The target is a kinesin light chain from Triparma, possibly a single domain of the protein. The site is a mostly helical surface with adjoining loops, where aromatic and aliphatic side chains lie among glutamates and asparagines. The binder is a nanobody. All structures here are modeled, so every effect on binding is a prediction rather than a measurement.

Target sequence: MSTASDYISEALIEKLRDLLKRMERALGEENVVTLWTLNSLGVQLNENKEFEEAKEVWERCLAGRMKVLGEDHKDTLGSLNILGAVYEGLKNYEKALEYYERALEGCERLLGKNHPETLGTVVNIAIIYKVQKDYEKAEELYQRALEGYEAQLGKYKKATKDCA

Starting nanobody: QVQLQESGGGLVQAGGSLRLSCAASGSLFSNYFLGWYRQAPGKEREFVAAILRGGRTIYADSVKGRFTISRDNAKNTVYLQMNSLKPEDTAVYYCAVLGSFSAGQLYWGQGTQVTVSS

Structure prediction before any mutation:
């Protein structure tokens, strides 16, 4: 039996499908607003456990963002991370790594090696290596992420004291 | 979109214990950093503890050995067990999250008051 939460999720999905059609007509399939709406539909489909359709929607979104914004744009990098997580959930670890590593490369260039989003991608990759029993590579990546977060948090803490 | 709900705060004597919890609603695959910050009156918000996806933990020096962070991935919930509490631990405690949709910005909840007397 559906719960109230499931009913609300299905209603939101229908609204997003309608909105998507209207955005496609008004702005075109490759406009950034249309692509944002497409990404939002993917999120709601995933929360409603419609994983195959969510994957298809997010692959379409990535393709559009690559064409319009390029690989190094923050929205494109977000789509790469999402697809990494999608393929990780499907246990396709080769594709998950492909997407995560592209995202990591771009995040490092755009945001820097110690940016929280960059470090989050490092953690995601470490988990894939751990699942595949490459414990040495996983540990290397975990250690990088720990050091990066600790440096940030310590700097933030010290900078607060210094400024006072 | 992440929604955070803290609970478990209260008034406790020095040396006592409290357990805070925080349920993070929203996307399950986005929560690679869950943690706690705190803010005492007139002070800036400061880091307390975090747990990364995969279980690795980070603690502020002031709480190491007294506080333990853990998470339940199925419930997307983070816990902070606070033992040997001191008056200087008095603060509003904020659950914090970083995920794929956060754009590098920590999201925090409304906070829960912890008051340690005497």
């Amino acid at each position: 039996m559906s719960t109230a939460s499931d009913y609300i999720s299905e209603a939101l999905i229908e609204k997003l499908r309608d909105l998507l059609k209207r955005m496609e007509r008004a702005l075109g399939e490759e406009n950034v607003v249309t692509l944002w709406t497409l990404n939002s539909l993917g999120v709601q489909l995933n929360e409603n456990k419609e994983f195959e359709e969510a994957k298809e929607v997010w692959e379409r979104c990535l393709a559009g963002r690559m064409k319009v914004l390029g690989e190094d744009h923050k929205d494109t990098l977000g789509s790469l991370n999402i697809l990494g997580a999608v393929y990780e959930g499907l246990k396709n670890y080769e594709k998950a790594l492909e997407y995560y590593e592209r995202a990591l490369e771009g995040c490092e260039r755009l945001l820097g090696k110690n940016h929280p989003e960059t470090l989050g991608t490092v953690v995601n990759i470490a988990i894939i290596y751990k699942v595949q029993k490459d414990y040495e590579k996983a540990e290397e990546l975990y250690q990088r992420a720990l050091e990066g977060y600790e440096a940030q948090l310590g700097k933030y803490k010290k900078a607060t004291k210094d400024c006072a | 979109q992440v929604q955070l709900q803290e609970s478990g705060g209260g008034l406790v004597q020095a040396g006592g214990s409290l357990r805070l919890s925080c349920a993070a609603s929203g996307s399950l695959f986005s929560n690679y950093f869950l943690g706690w910050y705190r803010q005492a009156p007139g002070k800036e918000r400061e880091f307390v503890a975090a747990i990364l996806r995969g279980g690795r933990t980070i603690y502020a020096d002031s709480v190491k050995g007294r506080f333990t962070i853990s998470r339940d991935n199925a419930k997307n919930t983070v816990y902070l067990q606070m033992n040997s509490l001191k008056p200087e631990d008095t603060a509003v405690y904020y659950c914090a999250v970083l995920g794929s949709f956060s754009a590098g910005q920590l999201y925090w909840g409304q906070g829960t008051q912890v008051t340690v007397s005497s």

Numbering runs sequentially along each chain, without an antibody scheme. At the start, CDR1 sets F29 against target N46 and W58, while Y32 hydrogen-bonds to target E117. In CDR2, R53 and R56 form salt bridges with target E88 and E139, respectively, and L52 and I58 cover the surface around target L146. Each candidate is made from, and compared with, the best design so far, called the template.

L98D+G99H+S100H, all in CDR3, is expected to be a weaker binder. In the template, L98 rests on target P116, and G99 and S100 graze target E117. The candidate cannot be placed reliably, so its contacts are unknown, though replacing a nonpolar contact with a carboxylate near a glutamate is a plausible cost.

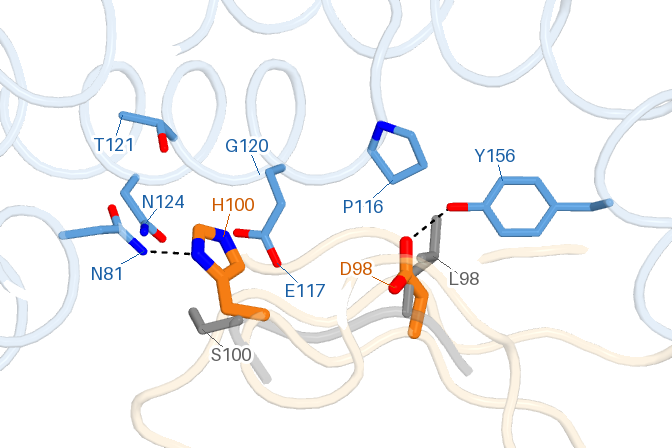
S100H and L98D are shown near target N81, P116 and E117, with old side chains gray, new ones orange and target residues blue. In every panel, a dashed line is a polar contact in that particular model; some don't hold up in repeat predictions, and the text doesn't count them.

With T57Y+G99A+G104I, predicted binding is weaker. In CDR3, I104 gains a fuller contact with target E117, but Y57 in CDR2 and A99 find no lasting partner. The nanobody shifts, taking L52, I58 and L98 off target L146, E150 and P116, respectively. Those losses probably outweigh the gain.

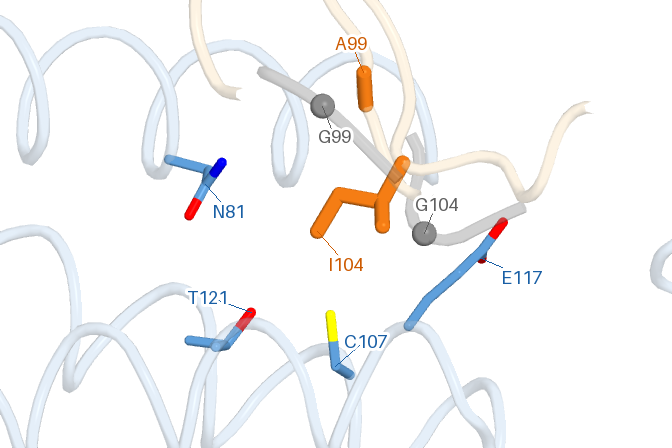
G104I and G99A appear near target N81, C107 and E117, with the old binder superposed on the new pose.

For S30L+Q105N, the predicted effect is positive. S30 in CDR1 has no regular partner, whereas leucine reaches target N81 and A85, a helical patch whose small alanine can accommodate a nonpolar neighbor. N105 in CDR3 only brushes target Y156. Binder I58 also gains target L153, and L98 gains target Y149. The leucine looks the likelier contributor, but neither substitution is tested alone, and both enter the template.

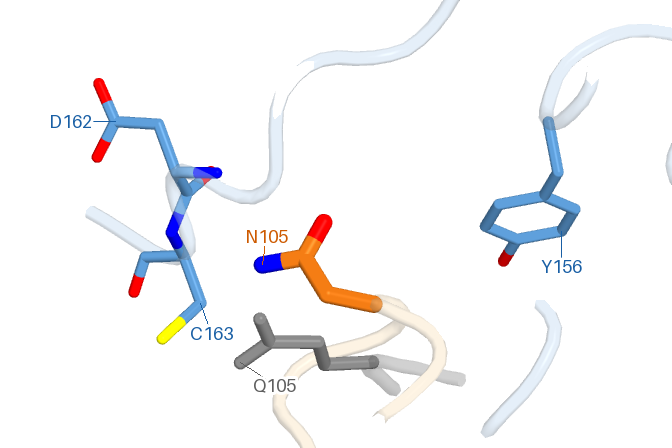
Q105N is shown with target Y156, D162 and C163.

F101V+G104E is strongly disfavored by the calculation. CDR3 position 101 has no persistent contact with either side chain. G104 skims target H115, P116, E117 and Y156, and glutamate retains only the last. Such light contacts hardly explain so large an effect; an acid near target E117, or lost glycine flexibility, may contribute.

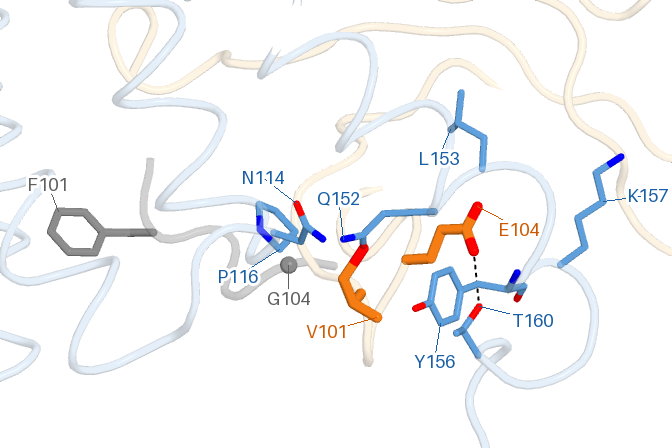
G104E and F101V appear near target P116, L153 and Y156, with the old binder superposed on the new pose.

F33I+G104E gives weaker predicted binding. In CDR1, F33 spans target Y149 and L153, while isoleucine reaches only Y149. E104 is left with a glancing contact to target K74. Binder F101 settles against target N81, C107 and E117, but F29, Y32 and L98 lose their packing with target I82, E117 and Y149, respectively. The recurrence of G104E makes it a suspect without isolating it.

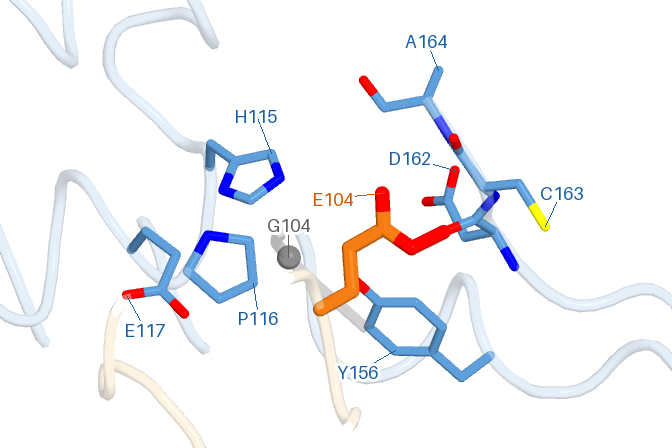
G104E is shown with target H115, P116, E117 and Y156.

Y32L+L106G is expected to be a much weaker binder. The ring of Y32 in CDR1 lies over target E117 and G120, and L106 in CDR3 leans on target Y156. No dependable pose emerges for the candidate. A flat ring suits the exposed backbone at a helical glycine, so losing it together with the leucine may remove support from separate parts of the site.

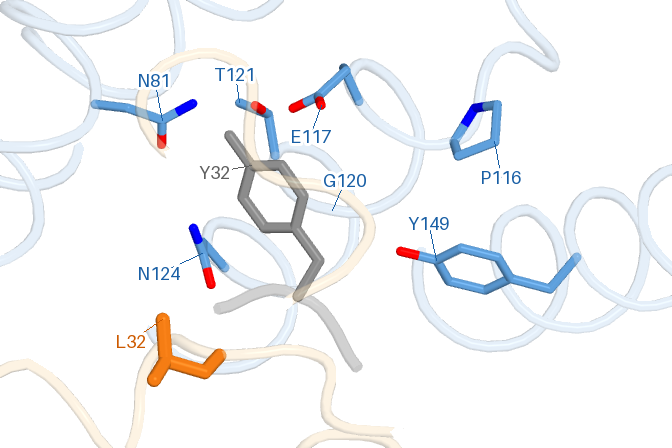
Y32L is shown with target E117, G120 and N124.

F33L+F101G+A103G is favored by the calculation. L33 keeps the CDR1 contacts with target Y149 and L153. In CDR3, the unengaged F101 becomes a glycine whose backbone hydrogen-bonds to target E117, and G103 preserves alanine's backbone bond to that residue. The glycines may let the loop wrap around the glutamate, offsetting the loss of target I82 by F29 and of target L153 by I58. All three substitutions are carried forward.

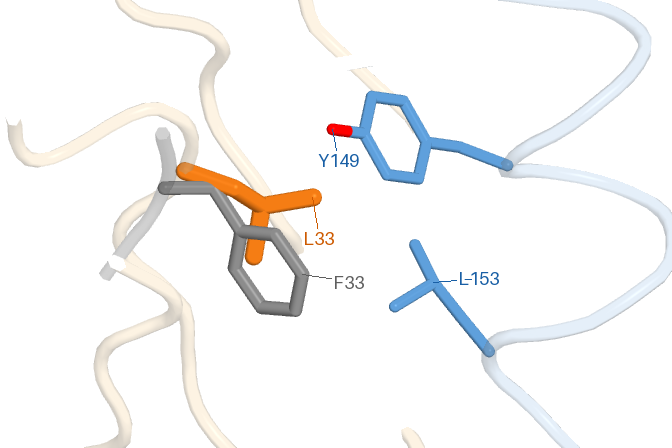
F33L is shown beside target Y149 and L153.

L28T+Y32F, in CDR1, leaves predicted binding about the same. Threonine gives up leucine's contact with target W58, while binder S100 gains a hydrogen bond to target N81. F32 covers target E117, G120 and N124 just as tyrosine does, suggesting that this packing needs no hydroxyl. The template stays as it is.

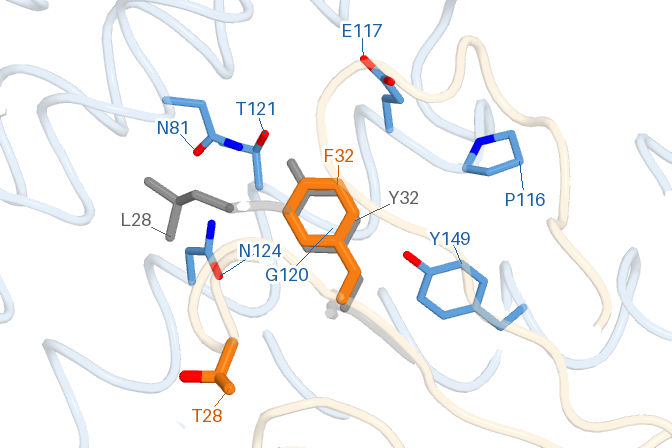
Y32F and L28T are shown with target E117, G120 and N124.

For R53G+R56Y, the predicted effect is strongly negative. Besides their salt bridges, these CDR2 arginines make other contacts: R53 hydrogen-bonds to target N124 and lies along I127, and R56 lies along target Y142 and L146. Neither replacement can pair with a glutamate by charge, which may be part of why the candidate has no convincing placement.

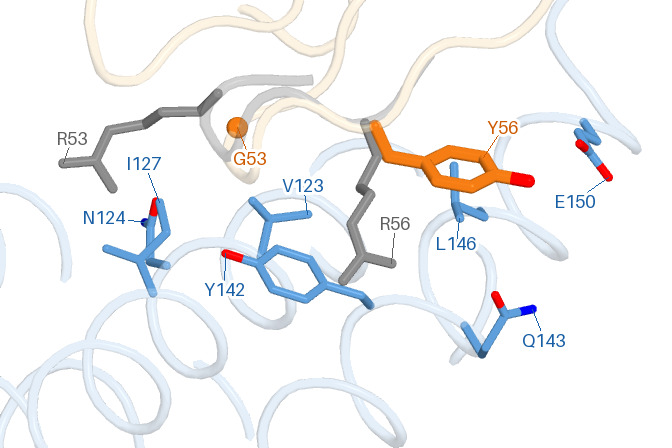
R56Y and R53G appear near target N124, I127, Y142 and L146, with the candidate superposed on the earlier pose.

With G54M+N105Q, predicted binding is much weaker. G54 in CDR2 sits close to target V123, I127 and Y142, but M54 meets target W58, I82 and A85 in a different pose. CDR3 position 105 moves from skimming target Y156 and T160 to resting on K157. Since earlier templates accommodate Q105, a poor fit for methionine in the original pose seems the likelier cause.

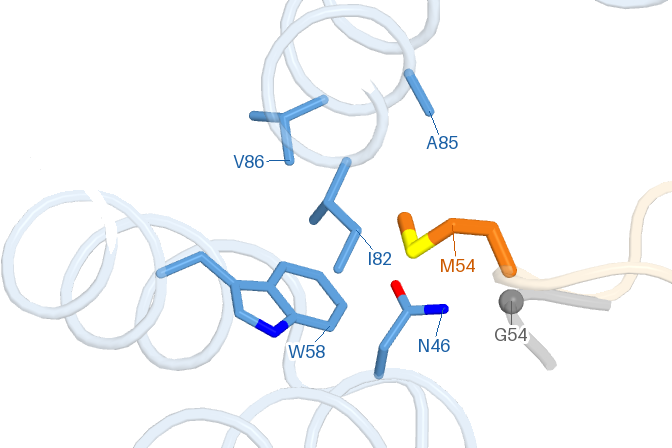
G54M appears near target W58, I82 and A85, with the old binder superposed on the new pose.

R53F+G99H is heavily disfavored by the calculation. Phenylalanine can reproduce neither the CDR2 salt bridge to target E88 nor the hydrogen bond to target N124, and histidine adds bulk where CDR3 passes target E117. Either could matter, and the pose is too uncertain to tell.

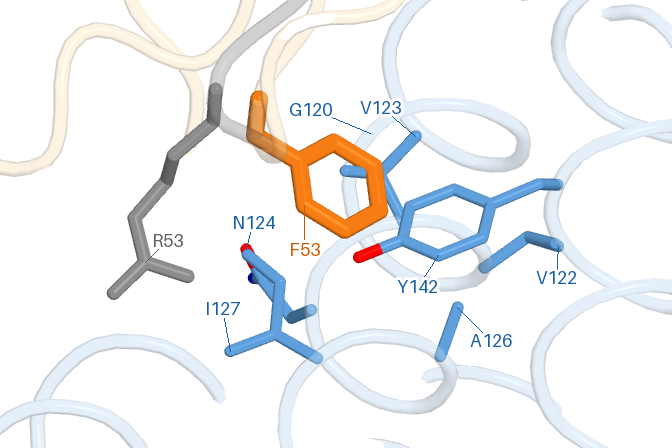
R53F appears near target V123, N124 and I127, with the candidate superposed on the earlier pose.

R56G+S100P is predicted to be roughly neutral. CDR2 loses its salt bridge to target E139 and arginine's packing with Y142 and L146, but the G56 backbone hydrogen-bonds to target Y142. In CDR3, proline nestles against target G78, N81 and I82, where serine made little contact. Binder F29 and L30 also extend their packing, so gains may balance losses. Neither substitution is kept.

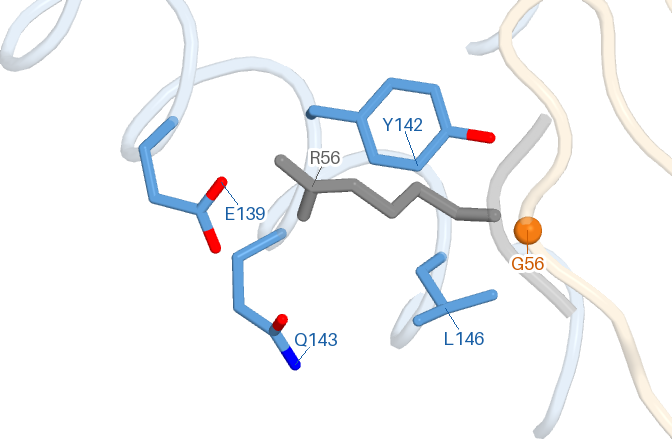
R56G is shown with target E139, Y142 and L146.

L30W+G54E is expected to be a weaker binder. Tryptophan loses the CDR1 contact with target A85 and finds no other, perhaps being too large for that patch. E54 does lie against target I127 and Y142, but it brings a charge to a largely nonpolar spot, in a loop that already faces target glutamates.

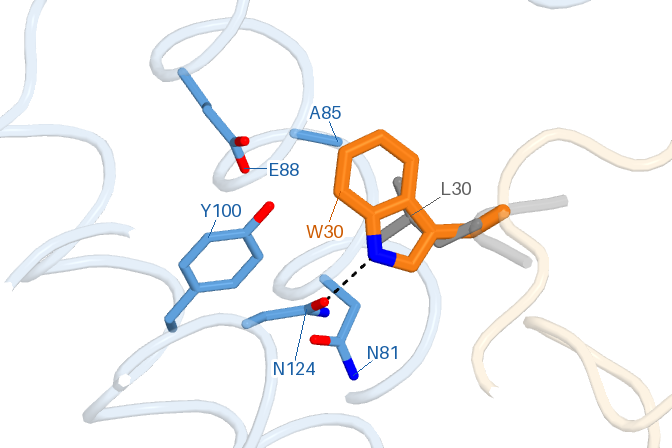
L30W is shown with target N81, A85 and E88.

The predicted effect of G26M+G101R is negative. M26 in CDR1 makes only marginal contact with target V43 and E47. R101 grazes target V43 and gives up its backbone bond to target E117, as do binder S102 and G103, the latter switching to target H115. L30 also leaves target A85. Arginine at 101 may disturb the CDR3 shape that holds the glutamate.

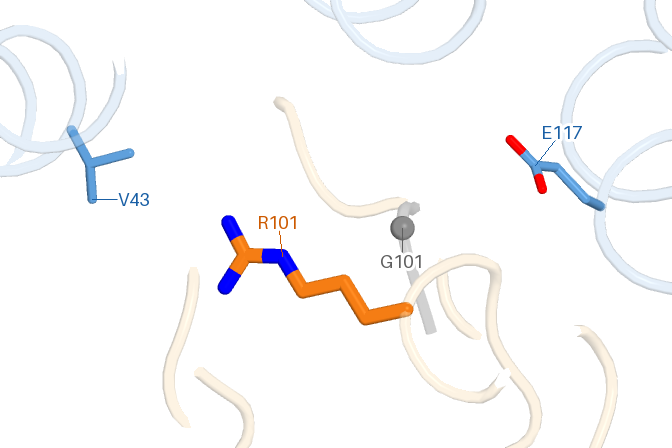
G101R is shown with target V43 and E117.

With Y32F+L34D, predicted binding is stronger. F32 stays over target E117 and G120, though no longer N124, and position 34 has no sustained target contact before or after. The gains lie elsewhere in CDR1: S27 hydrogen-bonds to target E47, and F29 engages target N46 and W58. Y32F was neutral alongside L28T, so D34 may act indirectly on loop shape, but its contacts offer no explanation. Both substitutions join the template.

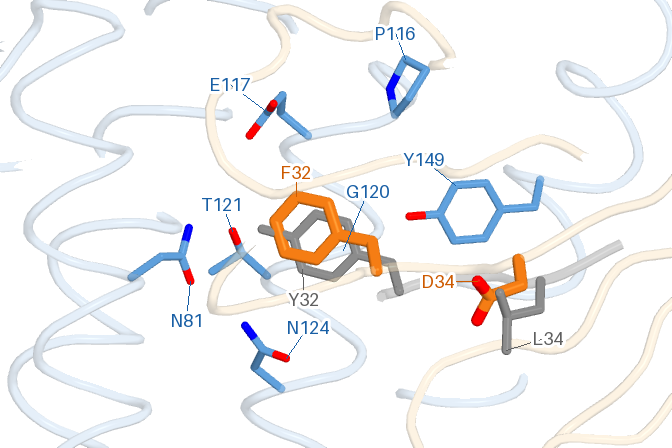
Y32F and L34D are shown with target E117, G120 and N124.

F29L+L30P+R53N gives far weaker predicted binding. In CDR1, L29 keeps target I82 and A85 but misses N46 and W58, P30 loses target N81 and A85, and the S27 bond to target E47 disappears. In CDR2, N53 retains target N124 and I127 but cannot form the salt bridge to E88. These losses may well add up.

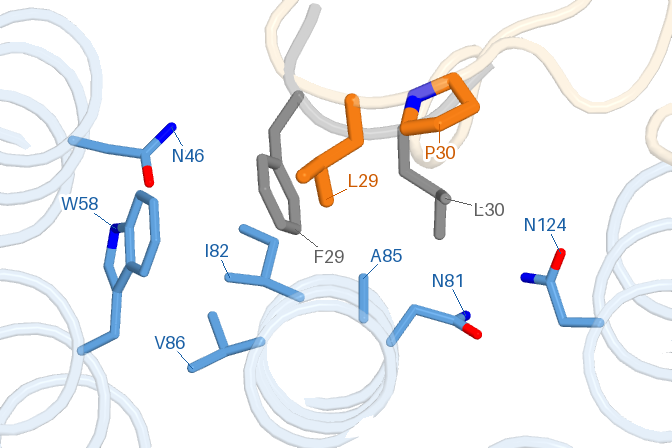
F29L and L30P are shown with target N46, W58, N81, I82 and A85.

F32W+G101F is disfavored by the calculation. W32 in CDR1 still covers target E117 and G120, although binder L30 loses target N81. In CDR3, F101 trades the backbone bond to target E117 for packing against I82, and S102 loses its bond too. As with arginine, a large side chain at 101 seems to loosen the loop's hold on the glutamate, though tryptophan may share the cost.

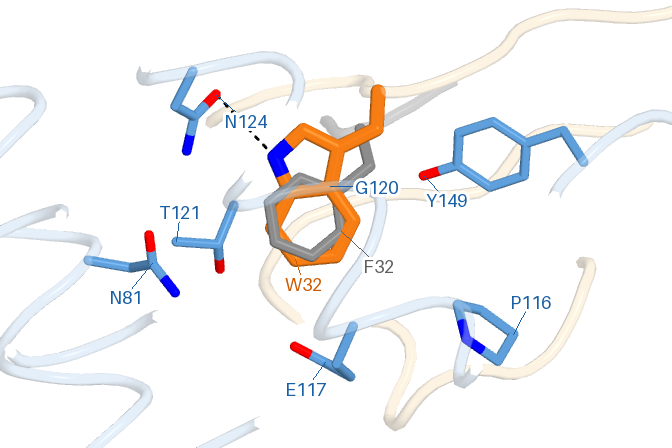
F32W is shown with target N81, E117 and G120.

The best design overall is S30L+Y32F+F33L+L34D+F101G+A103G+Q105N. It is expected to be a much stronger binder than the starting nanobody, and its interface is modeled with confidence.

Final sequence: QVQLQESGGGLVQAGGSLRLSCAASGSLFLNFLDGWYRQAPGKEREFVAAILRGGRTIYADSVKGRFTISRDNAKNTVYLQMNSLKPEDTAVYYCAVLGSGSGGNLYWGQGTQVTVSS

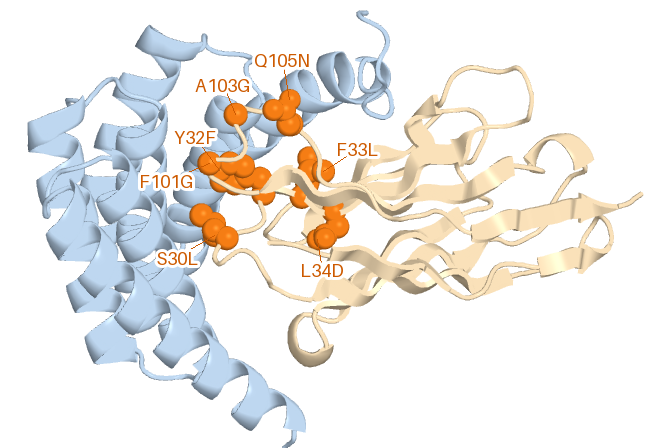
The whole final complex is shown with the target pale blue, the binder pale orange and side chains that differ from the start as orange spheres.

On this target, the predictions favor a CDR1 that presents nonpolar side chains: phenylalanine at 29 for target N46, W58, I82 and A85, leucine at 30 for target N81 and A85, and an aromatic ring at 32 over target E117 and G120. Binder L33, L52, I58, L98 and framework F47 cover the hydrophobic strip of target L146, Y149 and L153, while L106 and framework Y37 and W108 gather around target Y156.

For the target's acidic residues, the calculation favors arginine at binder position 53 to pair with E88, serine at 27 to hydrogen-bond with E47, and a glycine-rich stretch at 101 to 103 that offers its backbone to E117. Binder R56 pairs with target E139 but appears replaceable when other contacts compensate. Candidates with bulk or charge at binder positions 54, 99 or 104 are disfavored, as are those that put a large residue back at 101, tryptophan or proline at 30, or remove R53, L98 or L106. Because the substitutions always come in groups, these preferences remain inferences about each position.